Designing a minibinder against a beta/gamma crystallin

The target was a beta/gamma crystallin from Actinomycetes.

Target sequence: MRRTATALGCLALATALPVASAAPAQAAQGTLTVGFQRFENPSGCYTASLWPMSVQNDADTRAVVYSGPDCTGEQVGVVEPGESGVFEFGTSVRID

Starting binder: SSLEETFREYQRVLREFARRNPRAARQAMRQFEEFMRRMQESPNRNMELQMRYAEAFMRRQMRIMRRMMRRGEEHFPPFQP

A model of the two together, with the target as the first chain:
């Protein structure tokens, strides 16, 4: 598991307790790579800047790929933690 | 391999497209070169993913080129890196 403080580009101190307990709106821990863009501790919806779309999920929650922008349209795929995929008709990805 | 087959088909389609629309073919080639450059600059230990991504990019370009040849379109759509 390693929702470790690495995601803490802003670097929470080694005291994970206050950070972990404080955030009701949780971000995934780790890195989501969409095309050529990297998102540390991703949360929410990411619309691809490049078509077709690749997703590499190095975070700890699943990422869901949608056919429209802003996570609209049909679900066209899922990328589990530690997995990756290419989505010729994917436009956006949600990870929470 | 699926990537080799796709690349061979891409070259064939691009050659035919270039005869009909040399300016749009140059735009497609510049986009392919930029895509490959971006892949090289974005190191990724998942080589299988990178190969699949390149394959998908070529398929998208072939789809566009075939549509443009069918419809007589002149402008190759922009690449959004």
């Amino acid at each position: 598991m390693r929702r470790t403080a690495t995601a803490l580009g802003c670097l929470a101190l080694a005291t994970a307790l206050p950070v972990a307990s404080a955030a009701p709106a949780q971000a995934a821990q780790g890195t989501l790579t969409v095309g050529f863009q990297r998102f540390e501790n991703p949360s929410g919806c990411y619309t691809a800047s490049l078509w077709p779309m690749s997703v590499q999920n190095d975070a700890d929650t699943r990422a869901v790929v949608y056919s429209g922008p802003d996570c609209t349209g049909e679900q066209v795929g899922v990328v589990e933690p530690g997995e990756s995929g290419v989505f010729e008709f994917g436009t956006s990805v949600r990870i929470d | 391999s699926s990537l080799e087959e796709t690349f061979r088909e891409y070259q064939r389609v691009l050659r035919e497209f270039a005869r009909r629309n040399p300016r749009a073919a140059r735009q497609a080639m510049r986009q392919f070169e930029e895509f490959m450059r971006r892949m090289q600059e974005s190191p990724n230990r998942n080589m299988e993913l990178q190969m699949r991504y390149a394959e998908a990019f070529m398929r998208r370009q072939m789809r566009i080129m075939r549509r443009m040849m069918r419809r007589g379109e002149e402008h190759f759509p922009p690449f959004q890196p």

All structures and binding effects described here are model predictions, and experiments might show something different.

1. The first mutant, L49A/Q80K, was predicted to diminish binding relative to the starting design. It shortened a hydrophobic side chain in the binder's third helix and put a positive charge in its C-terminal loop. Neither design could be placed reliably on the target, so there were no contacts to explain the difference, and the starting sequence was kept.

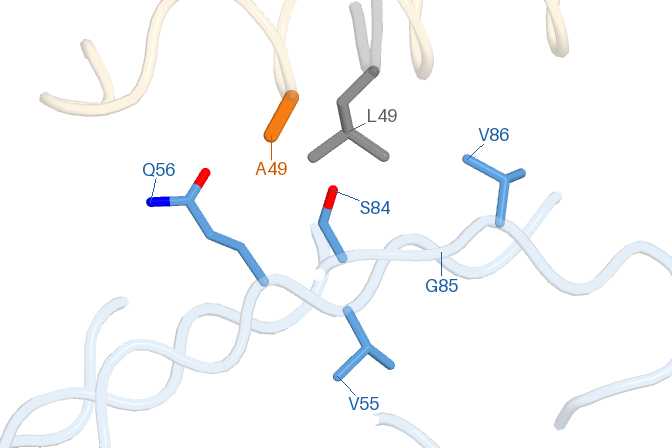
L49A near target Val55, Gln56 and Ser84 to Val86, with the old side chain in gray, the new one in orange and target residues in blue. Here and below, any dashes link polar atoms that lie close in one sampled model; only those that persist from model to model count as bonds in the text.

2. With F57K, the modelled interface also deteriorated. An aromatic ring in helix 3 gave way to a flexible, charged lysine. Losing hydrophobic surface may have mattered, but the binding mode was uncertain both before and after the replacement.

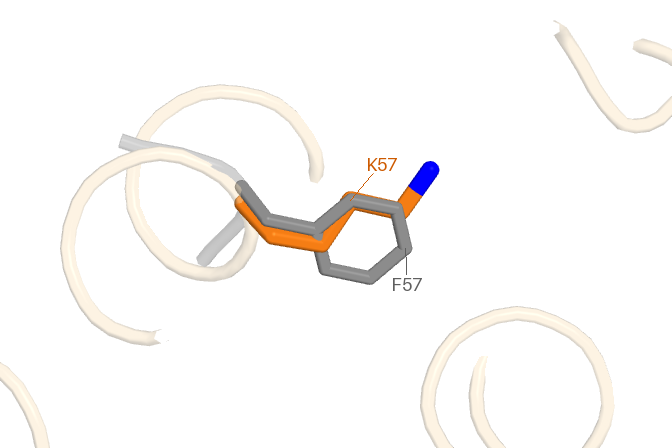
F57K, with the old binder laid onto the new pose and no target residue near enough to draw.

3. Y53W/I64M was predicted to boost binding greatly and became the best design so far. The binder now settled into a defined position. Its Trp53, in helix 3, lay against target Gly35, Phe36, Leu50, Pro52, Ser54 and Val86 and hydrogen-bonded to the backbone of Pro52. An indole suits such a mostly nonpolar patch, offering a broad face for packing and an NH for a backbone carbonyl. Met64, further along the helix, made no lasting contact with the target, although this mutant alone could not separate the two replacements.

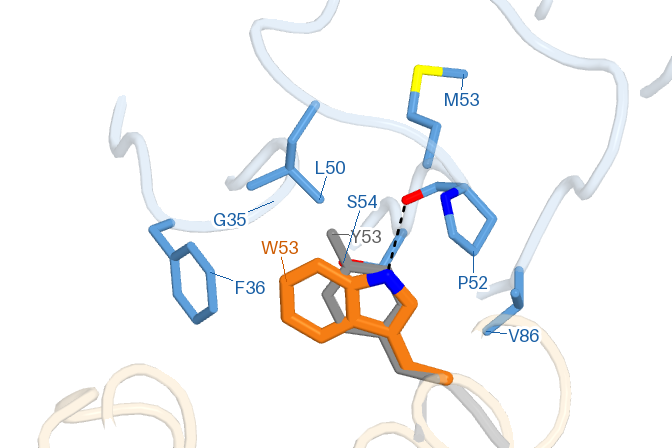
Y53W among target Gly35, Phe36, Leu50, Pro52, Met53, Ser54 and Val86.

4. On that new background, N46E made the modelled interface deteriorate and was dropped. Asn46, in a binder loop, had hydrogen-bonded to target Ser84, and the glutamate did the same. Elsewhere, however, binder Ala56 lost its packing against target Glu88. The longer, charged side chain may have kept its bond at the price of shifting helix 3.

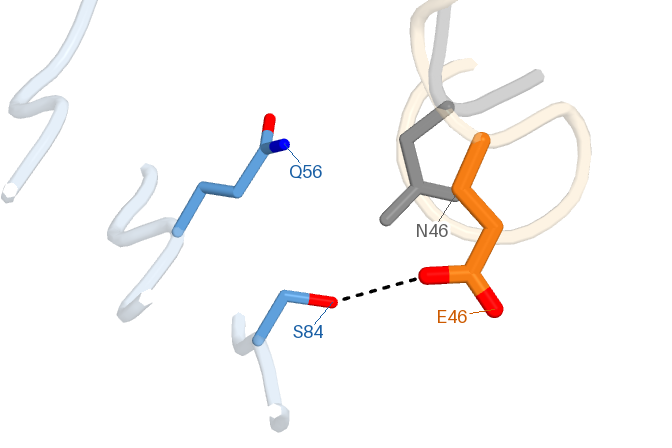
N46E beside target Gln56 and Ser84.

5. R20S/W53R was predicted to diminish binding severely. Binder Arg20, in helix 1, had no persistent contact with the target, whereas Trp53 sat at the centre of the interface, and the mutant could no longer be positioned with confidence. Putting a charge where the indole had covered nonpolar surface was the likelier cause, though an effect of Ser20 on the binder's fold could not be excluded.

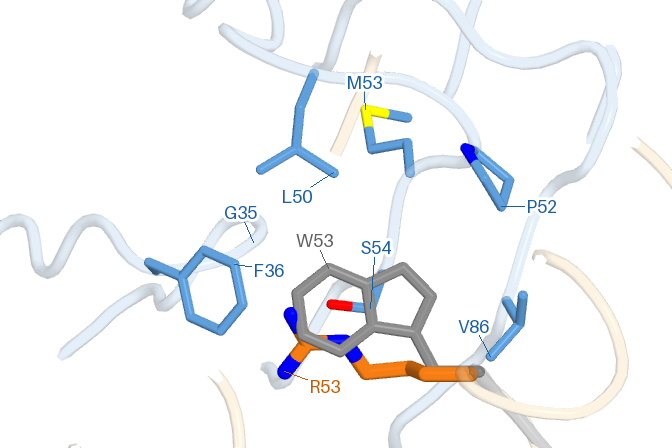
W53R laid onto the earlier design's pose, with target residues including Phe36, Leu50, Pro52 and Val86.

6. The modelled interface deteriorated sharply with F35L/R63N as well. Binder Phe35, in helix 2, had rested against target Phe36, while Arg63, in helix 3, had formed a salt bridge with target Glu88 and lain against Phe89. The mutant had no well-defined binding mode. Asparagine lacks arginine's charge and reach, and leucine lacks an aromatic face, so either loss could have contributed.

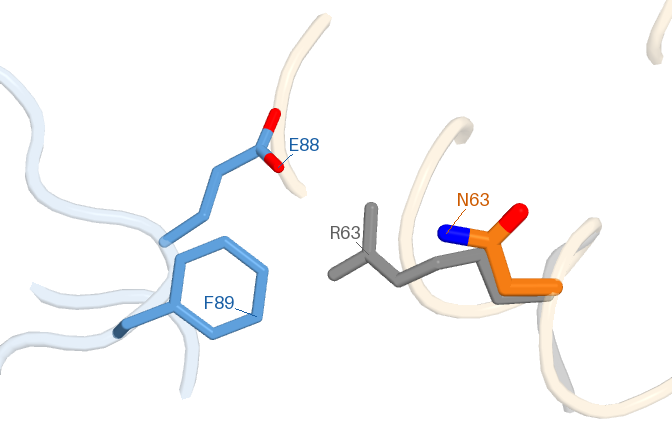
R63N laid onto the earlier design's pose, next to target Glu88 and Phe89.

7. W53Y, which restored the original tyrosine while keeping Met64, was predicted to diminish binding greatly. Tyr53 still hydrogen-bonded to the backbone of target Pro52 and touched Phe36, Pro52, Ser54 and Val86, but it gave up Gly35 and Leu50. New contacts, from Tyr53 to target Met53 and from binder Met39 to target Phe36, did not compensate. This single replacement showed that the gain in the third mutant depended on tryptophan, probably because its larger ring spanned the patch more fully.

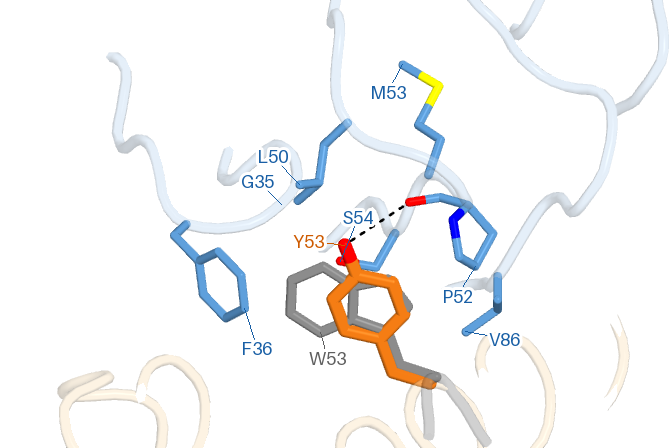
W53Y surrounded by target Gly35, Phe36, Leu50, Pro52, Met53, Ser54 and Val86.

8. M39Y/F57L brought a large deterioration in the modelled interface. Met39, in binder helix 2, had only grazed target Phe36, and Phe57, in helix 3, had packed against target Pro52. No dependable arrangement emerged for the mutant. Aromatic rings pair well with proline, so leucine may have been a poor substitute, but a bulky tyrosine at 39 could equally have been responsible.

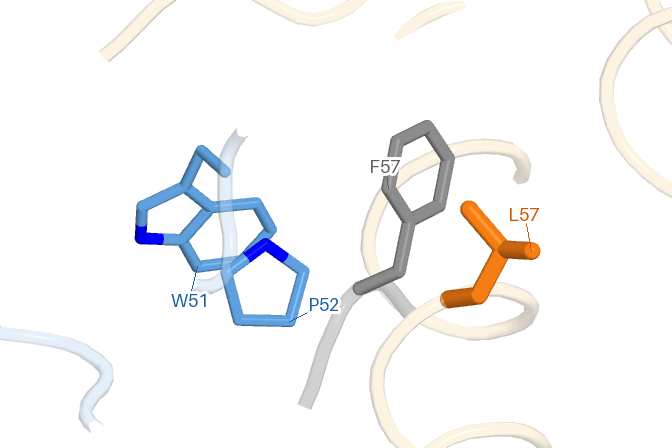
F57L alongside target Trp51 and Pro52.

9. N46H/A56I, too, was predicted to diminish binding strongly. It replaced the binder's loop asparagine that bonded to target Ser84 and the helix 3 alanine that fitted against target Pro52 and Glu88, and the binder's placement became uncertain. A branched isoleucine may have been too large for so close an approach, although the histidine's share was unknown.

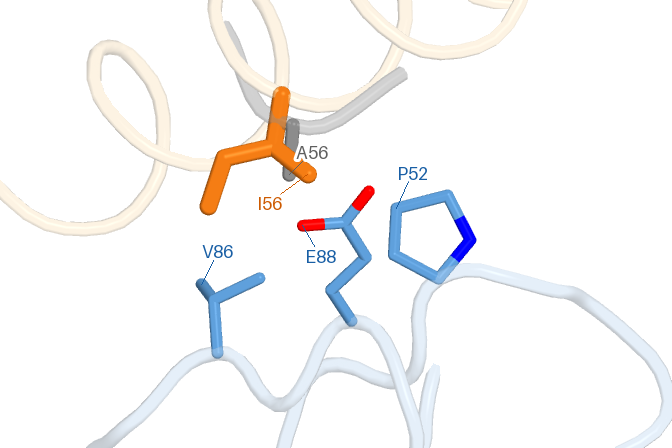
A56I near target Pro52, Val86 and Glu88.

10. With F57L/R59H, the modelled interface deteriorated markedly. Binder Leu57 still reached target Pro52, but His59, also in helix 3, merely brushed target Glu88, with which the arginine had made a salt bridge. Binder Trp53 also lost contact with target Leu50. Histidine is shorter and mostly uncharged, which would account for the missing bridge, but either replacement might have disturbed the tryptophan's seating.

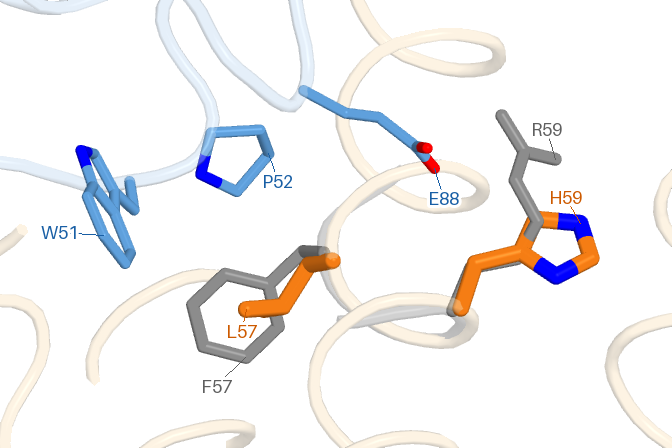
F57L/R59H with target Trp51, Pro52 and Glu88.

11. P81V, at the binder's C-terminus, was predicted to boost binding greatly, and it joined Y53W/I64M in the best design so far. Pro81 had simply rested against target Ser49. Val81 kept that contact, added packing against target Trp51 and made a backbone-to-backbone hydrogen bond with Ser49. Proline has no amide hydrogen to donate, so the replacement plausibly let the tail pair with the target's loop while supplying a small hydrophobic side chain. The gain came despite binder Phe35 loosening its contact with target Phe36.

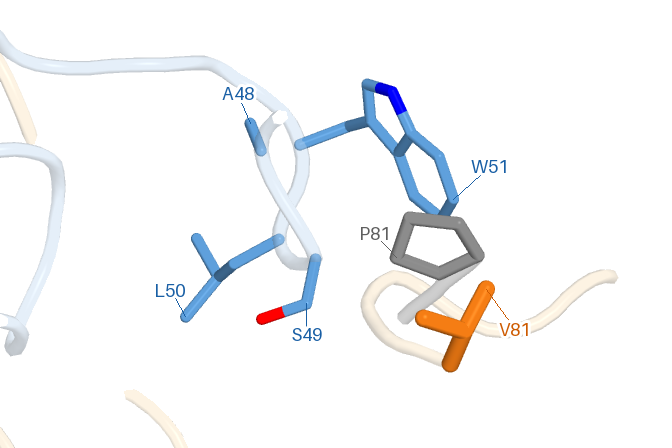
P81V beside target Ala48, Ser49, Leu50 and Trp51.

12. Against this design, L49N/R63I made the modelled interface deteriorate badly. Binder Leu49 had covered target Ser84 and Gly85; asparagine kept Ser84 and hydrogen-bonded to target Ser54, but let go of Gly85. Ile63 retained neither the arginine's salt bridge with target Glu88 nor its contact with Phe89. Binder Pro43 and Arg52 picked up packing with target Arg38 and Val86, respectively, while target Trp51 lost its backbone bond to binder Phe79 and its contact with Val81. The binder seemed to have shifted at the expense of its tail.

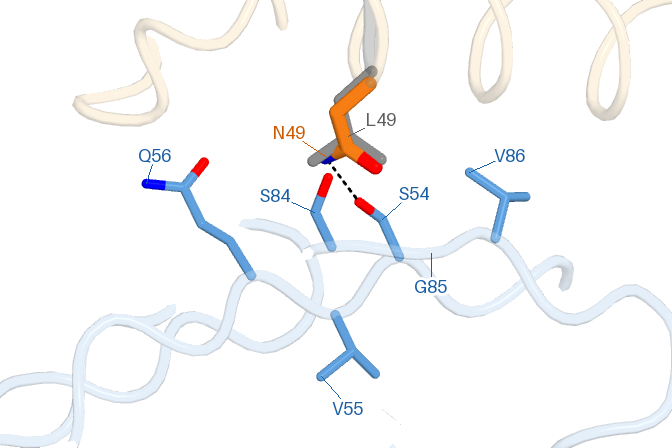
L49N near target Ser54 to Gln56 and Ser84 to Val86.

13. R52A left predicted binding essentially unchanged and was not adopted here. Arg52, in binder helix 3, had hydrogen-bonded to target Ser84, whereas alanine only just reached target Val86. That bond was apparently worth little, perhaps because ordering a long, well-solvated side chain costs about as much as the bond returns.

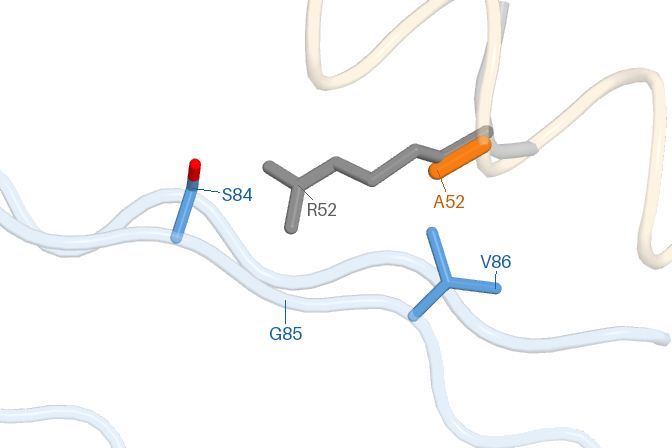
R52A opposite target Ser84, Gly85 and Val86.

14. N44V/R59M was predicted to diminish binding substantially. Asn44, in a binder loop, had hydrogen-bonded to target Gln56; valine has no polar side-chain group and only skimmed Gln56 and Thr33. In the best design so far, binder Arg59 made just a glancing contact with target Glu88, as did the methionine. The contacts therefore pointed to the lost hydrogen bond, though removing a positive charge near Glu88 may have added to the cost.

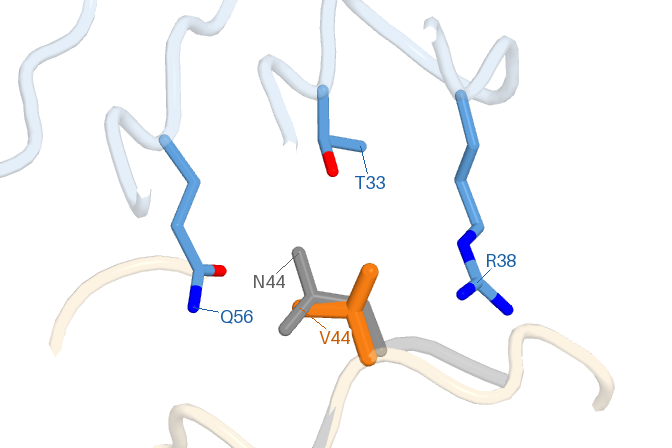
N44V with target Thr33, Arg38 and Gln56.

15. The modelled interface deteriorated greatly with F35W. Binder Phe35 had been in marginal contact with target Phe36 and Leu50, and tryptophan packed more fully against Phe36 alone. These contacts did not explain so large a loss; the bigger ring may have been hard to accommodate on helix 2.

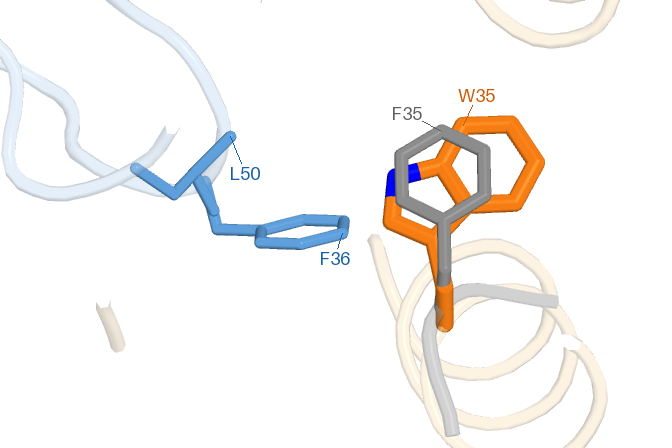
F35W next to target Phe36 and Leu50.

16. R59K/F79Y made no appreciable difference to predicted binding, so the best design so far stood. Binder Lys59 kept the positive charge but lost the arginine's faint contact with target Glu88. In the tail, Tyr79 behaved like phenylalanine, lying against target Leu50 and pairing its backbone with that of Trp51. Both replacements were conservative, which probably explained the tolerance.

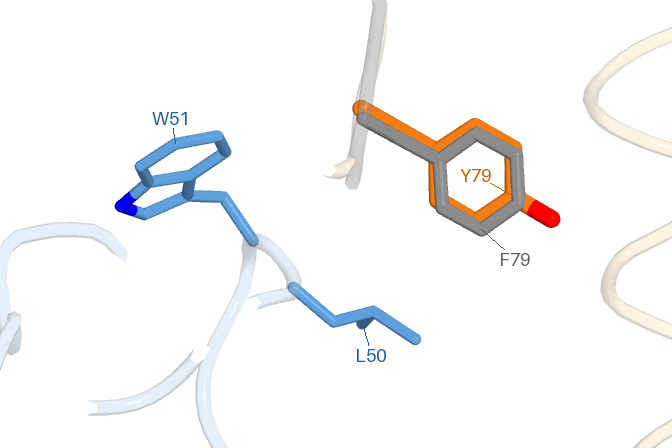
F79Y alongside target Leu50 and Trp51.

17. With M39L/R52A, the modelled interface improved, and both replacements were kept. Binder Leu39 packed against target Phe36, which methionine had scarcely reached, while Ala52 again traded the bond to target Ser84 for a light touch on Val86. Since R52A alone had been neutral on the same background, the gain most likely came from leucine, either by itself or together with the alanine. Its compact, less flexible side chain may have fitted the phenyl ring better.

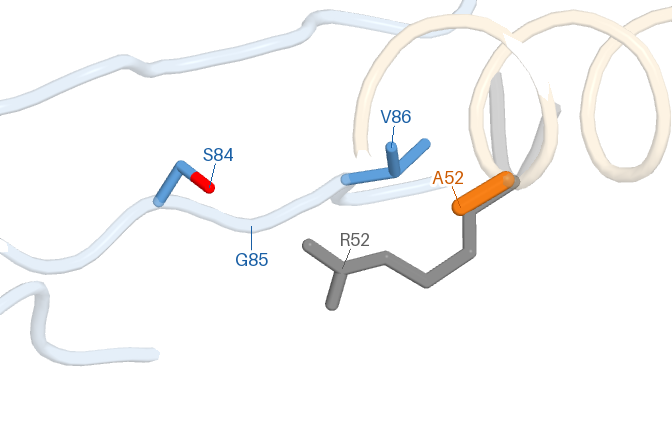
R52A with target Ser84, Gly85 and Val86.

The best design overall carried M39L/R52A/Y53W/I64M/P81V. It had a confidently modelled interface and was predicted to bind far better than the starting design.

Final binder: SSLEETFREYQRVLREFARRNPRAARQAMRQFEEFMRRLQESPNRNMELQMAWAEAFMRRQMRMMRRMMRRGEEHFPPFQV

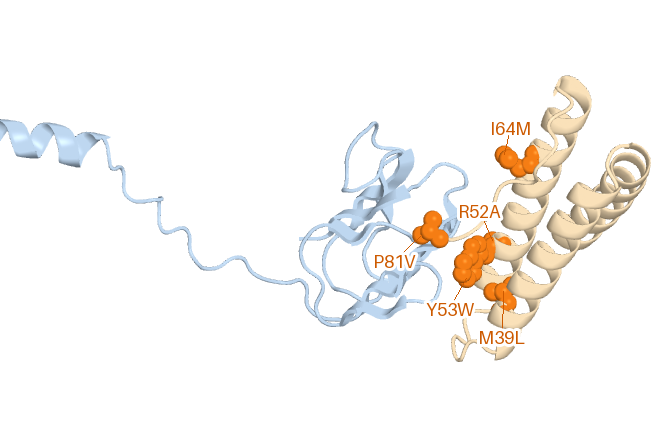
The whole final complex, with the target in pale blue, the binder in pale orange and the side chains that differ from the start as orange spheres.

Above all, the predictions favored tryptophan at binder position 53, spread across the target patch around Phe36, Leu50, Pro52 and Val86 and bonded to the Pro52 backbone. They also favored a tail that paired its backbone with target Ser49 and Trp51, with valine at 81 and an aromatic residue, phenylalanine or tyrosine, at 79.

Around these anchors, the preferred design placed nonpolar side chains: Leu39 against target Phe36, Leu49 over Ser84 and Gly85, and a small Ala56 and aromatic Phe57 against Pro52. Polar groups completed it, with binder Asn44 and Asn46 both hydrogen-bonded to target Gln56 in the final model, and Arg59 and Arg63 salt-bridged to Glu88. Binder position 52 did not need a long side chain.

The predictions argued against tyrosine at binder position 53, proline at 81, tryptophan at 35, glutamate at 46 and lysine at 57. Mutants that put arginine at 53, enlarged Ala56, or removed Asn44, Leu49 or the positive charges facing target Glu88 also fared poorly, though those replacements were only ever modelled alongside others.